Side-chain substitutions in a minibinder against 7-cyano-7-deazaguanine synthase

The starting design was a minibinder of 65 residues, modelled with two helices lying against 7-cyano-7-deazaguanine synthase from Euryarchaeota.

Target sequence: MKAVCLLSGGMDSSTLAYVAKDMGYHIHALHLNYGQRTEKKELQSATAIARSLSAEEFIPLDLGYFKAFGKSSLTDPAIDVDVFDENRPELPNTYVPFRNANLLSIATSFAESRDADAIFIGVQALDYSGYPDCRPAFIQAFQQVMDLGTADGTHIDLLTPFIGLTKTDILRKGLDLGVPYEHTWSCYQNEEKACGVCGSCHFRQKAFAELGLSDPIPYEE

Starting design: METEKERRRRKRRDPLVAFWIDMGDDIYKHPPEQAKEELAQLLEFAKHRLFPDQVETLKKAFARN

Modelled complex:
Amino acid sequence: MKAVCLLSGGMDSSTLAYVAKDMGYHIHALHLNYGQRTEKKELQSATAIARSLSAEEFIPLDLGYFKAFGKSSLTDPAIDVDVFDENRPELPNTYVPFRNANLLSIATSFAESRDADAIFIGVQALDYSGYPDCRPAFIQAFQQVMDLGTADGTHIDLLTPFIGLTKTDILRKGLDLGVPYEHTWSCYQNEEKACGVCGSCHFRQKAFAELGLSDPIPYEE
Amino acid sequence: METEKERRRRKRRDPLVAFWIDMGDDIYKHPPEQAKEELAQLLEFAKHRLFPDQVETLKKAFARN
Repeated sequence: MKAVCLLSGGMDSSTLAYVAKDMGYHIHALHLNYGQRTEKKELQSATAIARSLSAEEFIPLDLGYFKAFGKSSLTDPAIDVDVFDENRPELPNTYVPFRNANLLSIATSFAESRDADAIFIGVQALDYSGYPDCRPAFIQAFQQVMDLGTADGTHIDLLTPFIGLTKTDILRKGLDLGVPYEHTWSCYQNEEKACGVCGSCHFRQKAFAELGLSDPIPYEE
Repeated sequence: METEKERRRRKRRDPLVAFWIDMGDDIYKHPPEQAKEELAQLLEFAKHRLFPDQVETLKKAFARN
């Protein structure tokens, strides 16, 4: 079986690729650069993970057109990255509008070109992101888009193994699978020492702390 | 009657069922009220993605309390 994995180089996408391999899939990895602040570090991390995983191929693509759209601190350096605040009701300014729909469209085209059986995406349904393009209803709708928009003999499953799981559950599984978390990067802001205060850093640190473990990446003091 | 397309889809999802059964052991380590809610949400998503017999397998695996 062949699978396309969207490999950002972060904790969840790296763990997901290892889970997909453990399920018996041969991994074809896509790294999609959309002009984010940490794009160089993410590429380095994704490259290291693809190598450690022995992926069948690793294809970095540049989606720089997201910069032209604006409206996200991830792609616009003039917008400061939000500090994590669990009491804040609005979407974080790190939200890139409709990003997963763009990424899944590209992944579907690639999956059909490779006769892949599945696309893996690391969405969680629990109260972690608030991003509308991570919700179960969006994923179900996107599967229908794939079924209707691909060739009649093609069927590609959109698989979300992490739906309903916490960061800690995902981390525990990844440690069992031997994921090299020292090669992963989750920070939205920094490339040498993780900021420790953005939403991604918050959930990553919480997961390691809940297991009684030290996170192997460097953090700002 | 199950079509060839449905038969192939079932085989692709069998490893996912096994994965979620395994993760059920980890979910039970959470506080009991949280674990109950998490398993229920996972089962609700599974009803839309798995075949009925696969959902029943998952329910039985999760019903150890």

The first helix supplied most of the contacts. Near its beginning, binder K5, R9, R12 and R13 faced a polar patch around target D117, H155 and D157. Further along, binder L16, F19 and W20 gathered around target P161, while binder D22 and D26 paired with target K173 and R172. The second helix presented F45, H48 and R49 to the neighbouring surface.

All structures and binding outcomes described here were computed rather than measured. Each round altered the template, meaning the best design up to that point, and was compared with it.

Round 1 made F45→T in the second helix, and in comparison with the template this binder showed a large loss of predicted affinity. The phenyl ring had rested against target P136 and I163, whereas the threonine variant could not be placed reliably on the target. A short, partly polar side chain probably could not cover this nonpolar patch, and F45 was kept.

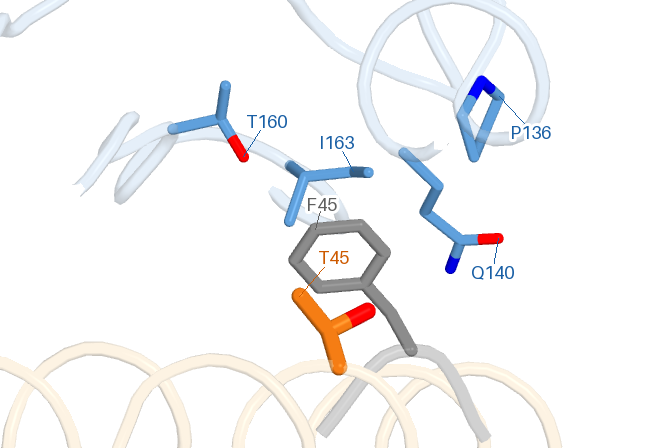
F45→T beside target P136, Q140, T160 and I163, with the old side chain in gray, the new one in orange and target residues in blue. Each close-up shows one of several predicted models, with close polar atoms joined by dashes; the discussion ignores those that don't recur across predictions.

Round 2 tested H48→F on the same helix, and predicted binding moved in neither direction. Histidine had lain against target Q140, and phenylalanine did the same. The more hydrophobic ring apparently found nothing further to bury beside this polar residue, so the template was unchanged.

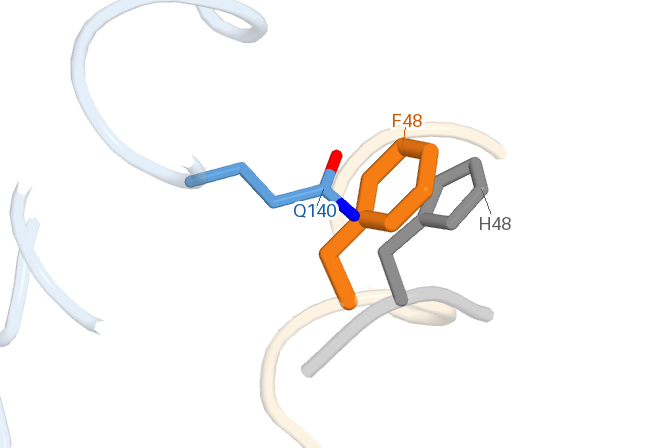
H48→F shown with target Q140.

Round 3 combined L16→I and K29→Y in the first helix, a pairing that was detrimental to predicted binding. Leucine had touched target P161, but isoleucine met target M23 and L159 instead. Tyrosine removed a positive charge from the vicinity of target R172 without finding a steady partner, and binder E38 gained contact with target L126. Poorer cover of P161 may have mattered, although the two substitutions could not be judged separately. Neither was retained.

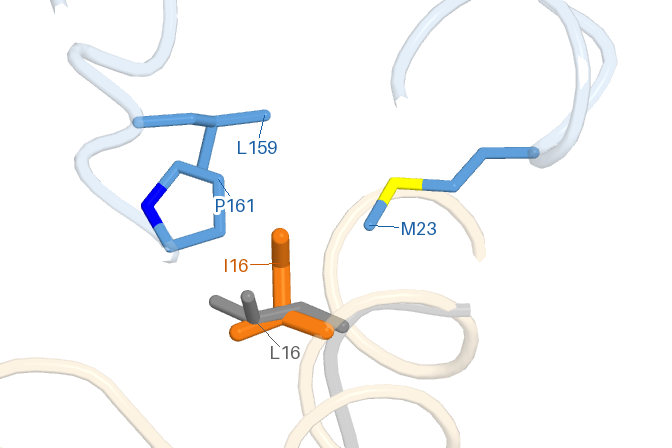
L16→I among target M23, L159 and P161.

Under R49→I, in round 4, the modelled interface became neither stronger nor weaker. This second-helix arginine had hydrogen-bonded to target Q143 and the backbone of L158, while isoleucine only grazed target T160 and I163. Elsewhere, binder L42 and F45 gained packing against target L165 and A125, and binder D26 lost its salt bridge to target R172. The new packing may have offset the lost polar contacts, and R49 stayed.

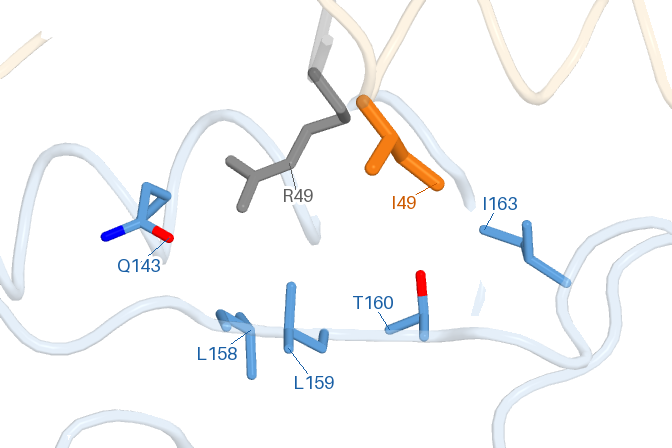
R49→I near target Q143, L158, T160 and I163.

Once W20→F was made in round 5, the predicted interaction was undermined. From the first helix, tryptophan had both leaned on target P161 and donated a hydrogen bond to its backbone. Phenylalanine is smaller and lacks the indole NH, and either difference could explain why no dependable binding arrangement emerged. The template kept W20.

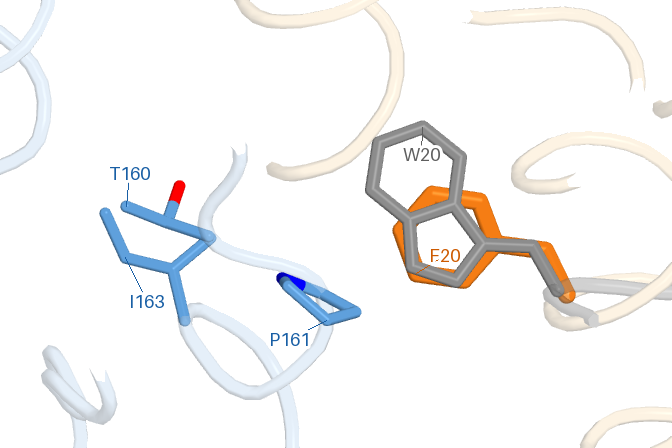
W20→F beside target T160, P161 and I163.

The substitution in round 6, H48→N, could be regarded as neutral for predicted binding. Asparagine maintained the contact with target Q140, though binder D26 ceased to pack against target R172. Since an imidazole, a phenyl ring and a small amide all served about equally, position 48 seemed to demand little. The histidine was left in place.

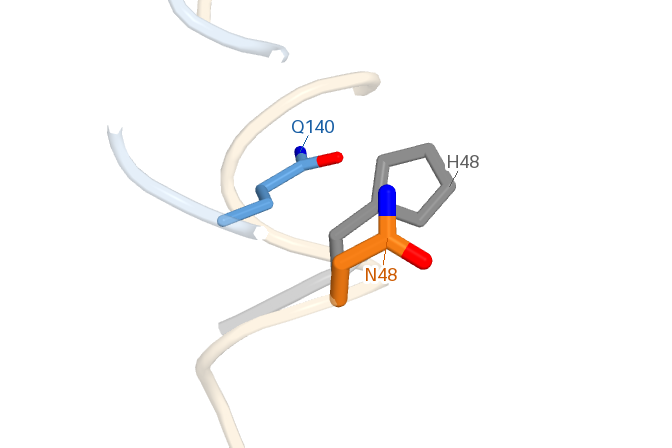
H48→N shown with target Q140.

Round 7 introduced R12→K in the first helix, and relative to the template the binder showed a large drop in predicted affinity. Arginine had formed a salt bridge with target D117, packed against M1 and D117, and made backbone hydrogen bonds involving target Y25 and H155. With lysine, the binder's placement became uncertain. Positive charge alone therefore seemed insufficient, probably because one amino group cannot bridge partners as the broad guanidinium group does. R12 was retained.

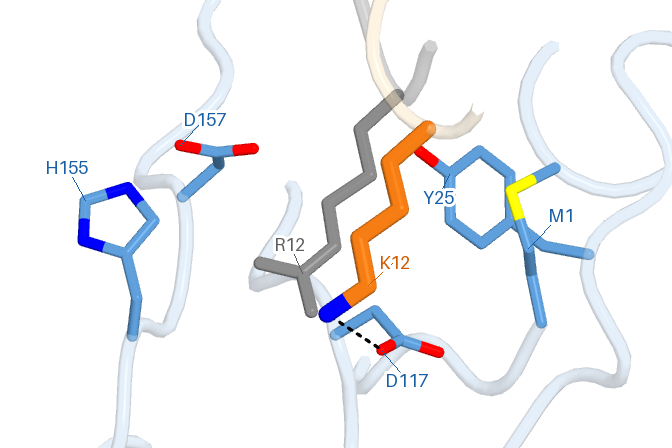
R12→K among target M1, Y25, D117, H155 and D157.

Round 8 paired R12→K with F45→M, and the direction of predicted binding was steeply downward. The arginine's polar network and the ring against target P136 and I163 were removed together, and no trustworthy complex resulted. Because the lysine alone had already been very damaging, this round said little about methionine at position 45. Both substitutions were discarded.

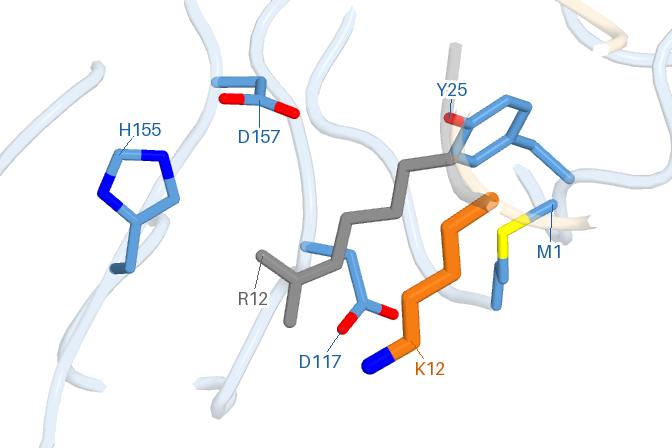
R12→K, with the variant laid onto the earlier design's pose, near target M1, Y25, D117, H155 and D157.

In round 9, R13→L together with F19→E was severely detrimental to predicted binding. Binder R13 had paired with target D157, and F19 had occupied a largely hydrophobic site formed by target V19, M23, P161, F162, L165 and K173. The variant had no well-defined position on the target. Removing a salt bridge and burying a carboxylate were both plausible costs, but their shares were unresolved, and the template stood.

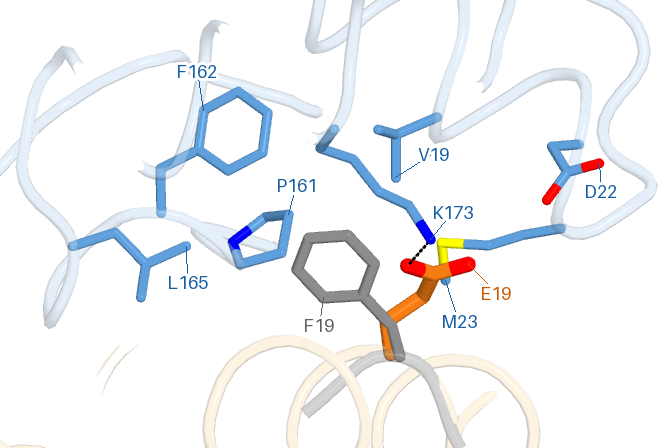
F19→E surrounded by target V19, M23, P161, F162, L165 and K173.

Under H30→K, in round 10, the modelled interface became stronger. In the loop between the binder's helices, histidine had hydrogen-bonded to target D169, and lysine turned this into a salt bridge. A flexible, fully charged side chain probably suited the carboxylate better. Binder R8 also took over from R9 against target H155, and binder K29 no longer lay near target R172, although binder D26 approached the similarly charged target D176. This variant became the template.

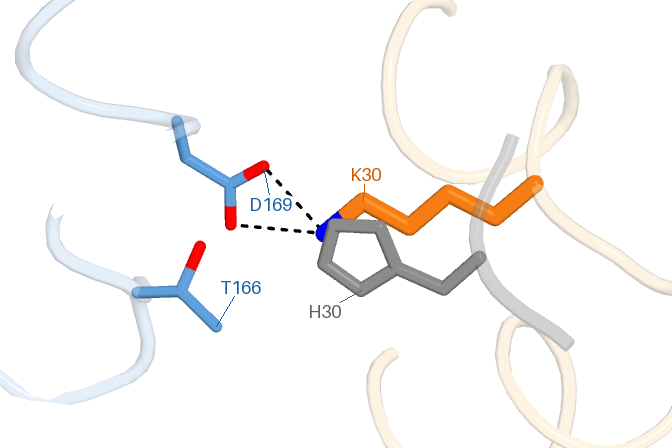
H30→K beside target T166 and D169.

Once E38→R and F45→D were made in the second helix in round 11, the predicted interaction was badly undermined. Binder E38 had sat near the like charge of target D169, and F45 had by now covered target A125, P136, I163 and G164. The variant could not be positioned with confidence. Aspartate on that nonpolar surface was the likelier cause, given the earlier threonine result, but the arginine's own effect remained unknown. Neither change was carried forward.

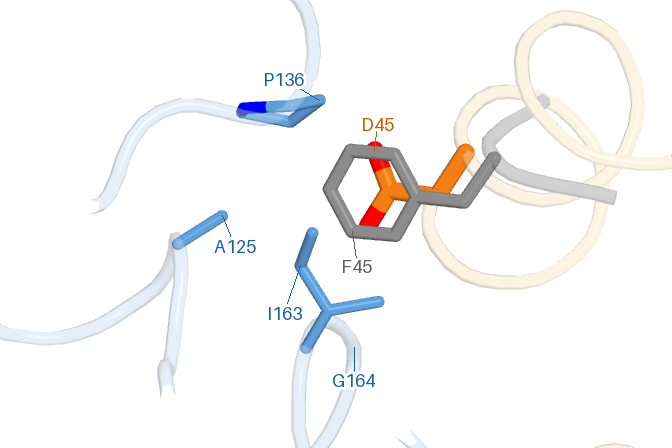
F45→D, with the variant laid onto the earlier design's pose, near target A125, P136, I163 and G164.

Round 12 made R13→D, and compared with the template the binder showed a large loss of predicted affinity. The arginine's salt bridge to target D157 was removed, and no reliable bound arrangement remained. Setting one carboxylate opposite another would be expected to add repulsion to the loss of the arginine's pairing. The template kept R13.

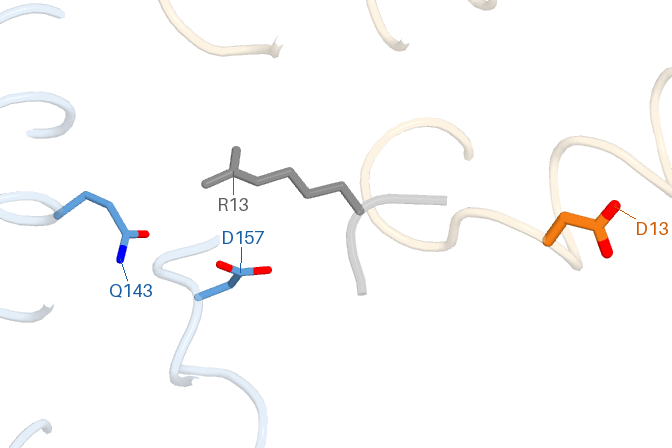
R13→D, with the variant laid onto the earlier design's pose, near target Q143 and D157.

Round 13 joined R12→H to F45→Y, and predicted binding fell sharply. In the template, R12 hydrogen-bonded to the backbones of target D117 and H155 and paired with D157, while F45 lay on the patch around target I163. The variant's binding mode was unresolved. Histidine probably lacked the reach and hydrogen-bonding pattern of arginine, and the tyrosine hydroxyl may have fitted poorly, but neither was tested alone. Both were set aside.

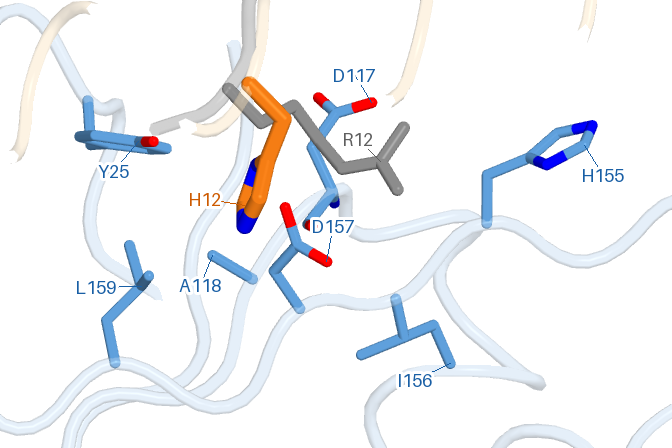
R12→H, with the variant laid onto the earlier design's pose, near target Y25, D117, H155 and D157.

Under K5→R and Q41→R, in round 14, the predicted interface grew stronger. Early in the first helix, lysine had simply rested against target H155, whereas arginine reached target D147, forming a salt bridge and a hydrogen bond to its backbone. On the second helix, Q41 had only brushed target L126, but R41 packed against it, as did binder F45. Either the new polar anchor or the added packing could have helped, and both substitutions entered the template.

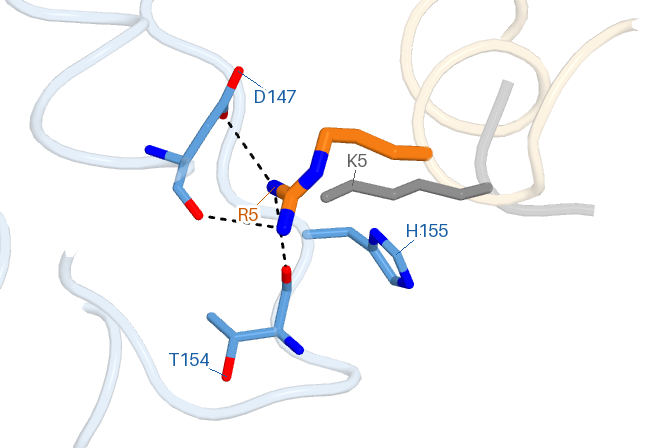
K5→R beside target D147, T154 and H155.

Once R8→K was made in round 15, the predicted interaction was preserved much as in the template. Both side chains lay against target H155 from the first helix, although binder F45 lost its contact with target L126. Position 8 seemed to provide simple packing that either long side chain could supply. R8 remained.

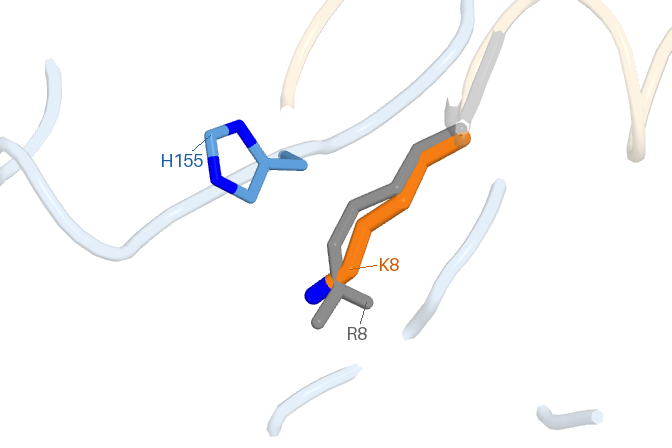
R8→K shown with target H155.

The substitution in round 16, R13→K, amounted to a major downgrade in predicted binding. Although lysine kept the charge that had faced target D157, the binder no longer adopted a credible pose. Taken with the aspartate result, this suggested that the site depended on arginine's length or hydrogen-bonding geometry, and R13 was again retained.

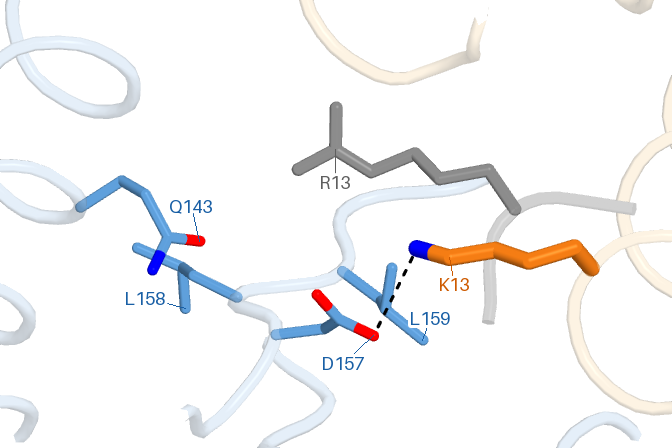
R13→K near target Q143, D157, L158 and L159.

Round 17 introduced P15→I in the first helix, and in comparison with the template the binder showed a gain in predicted affinity. Proline had touched only target M23, while isoleucine reached target M1 as well. Binder E4 gained contact with target H155, and binder R12 shifted its salt bridge from target D117 to D157. The larger aliphatic side chain probably fitted the two methionines better, and restoring a backbone NH may also have suited the helix. I15 was carried forward.

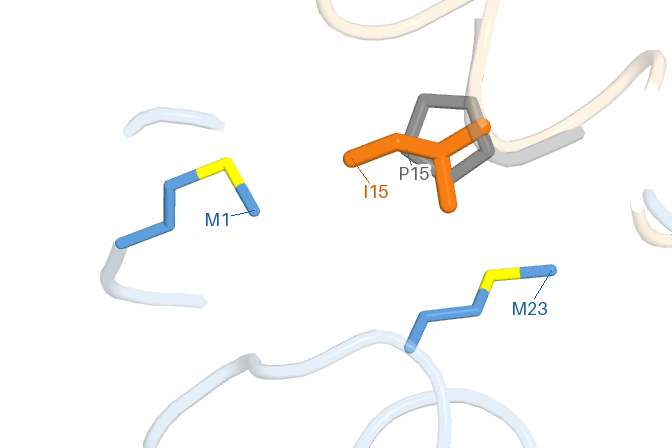
P15→I beside target M1 and M23.

Round 18 combined R8→K with the reversion R41→Q, and predicted binding showed no clear movement. Lysine again kept the contact with target H155, whereas glutamine gave up firm packing on target L126 and merely skimmed A125, L126 and G164. The salt bridge of binder R12 returned to target D117. As R8→K had been neutral alone, R41 appeared dispensable, which pointed to K5→R as the likelier source of the gain in round 14. The template was not replaced.

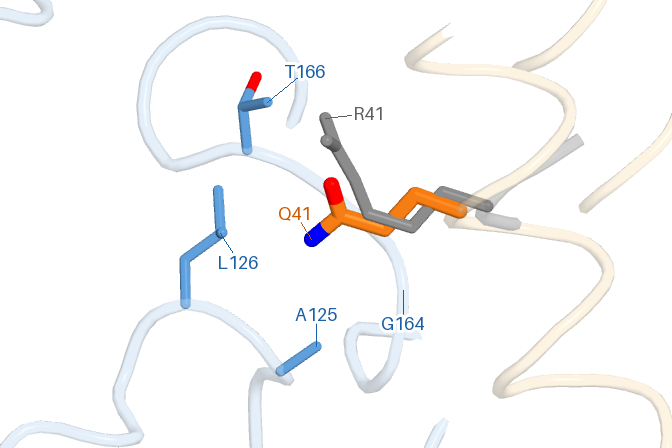
R41→Q near target A125, L126, G164 and T166.

The best design overall was thus the product of round 17, carrying K5→R, P15→I, H30→K and Q41→R. Its predicted binding was far better than that of the starting design, and its interface was modelled with confidence.

Final design: METERERRRRKRRDILVAFWIDMGDDIYKKPPEQAKEELARLLEFAKHRLFPDQVETLKKAFARN

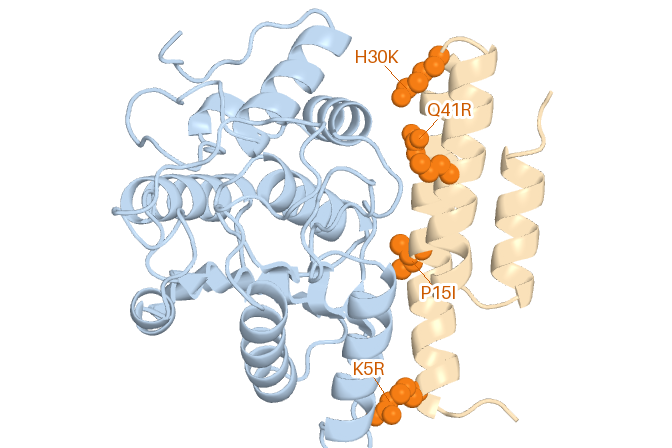
The whole final complex, with the target in pale blue, the binder in pale orange and the side chains that differ from the start as orange spheres.

Taken together, the predictions favoured an aromatic centre flanked by well-matched charges. At the centre, binder F45 covered target P136 and I163, W20 offered both a ring and a hydrogen bond to target P161, and F19 filled the adjoining hydrophobic site, though it was never varied alone. On one flank, the surface around target D117 and D157 called specifically for arginine at binder positions 12 and 13. The gains came at the margins, with lysine at position 30 facing target D169, isoleucine at 15 against target M1 and M23, and probably arginine at 5 reaching target D147.

Binder positions 8, 41, 48 and 49 tolerated the alternatives tried and appeared to offer the most freedom. The predictions argued against small polar or acidic residues in the aromatic centre, against trading the indole of W20 for a phenyl ring, and against replacing R12 or R13, even with a lysine of the same charge.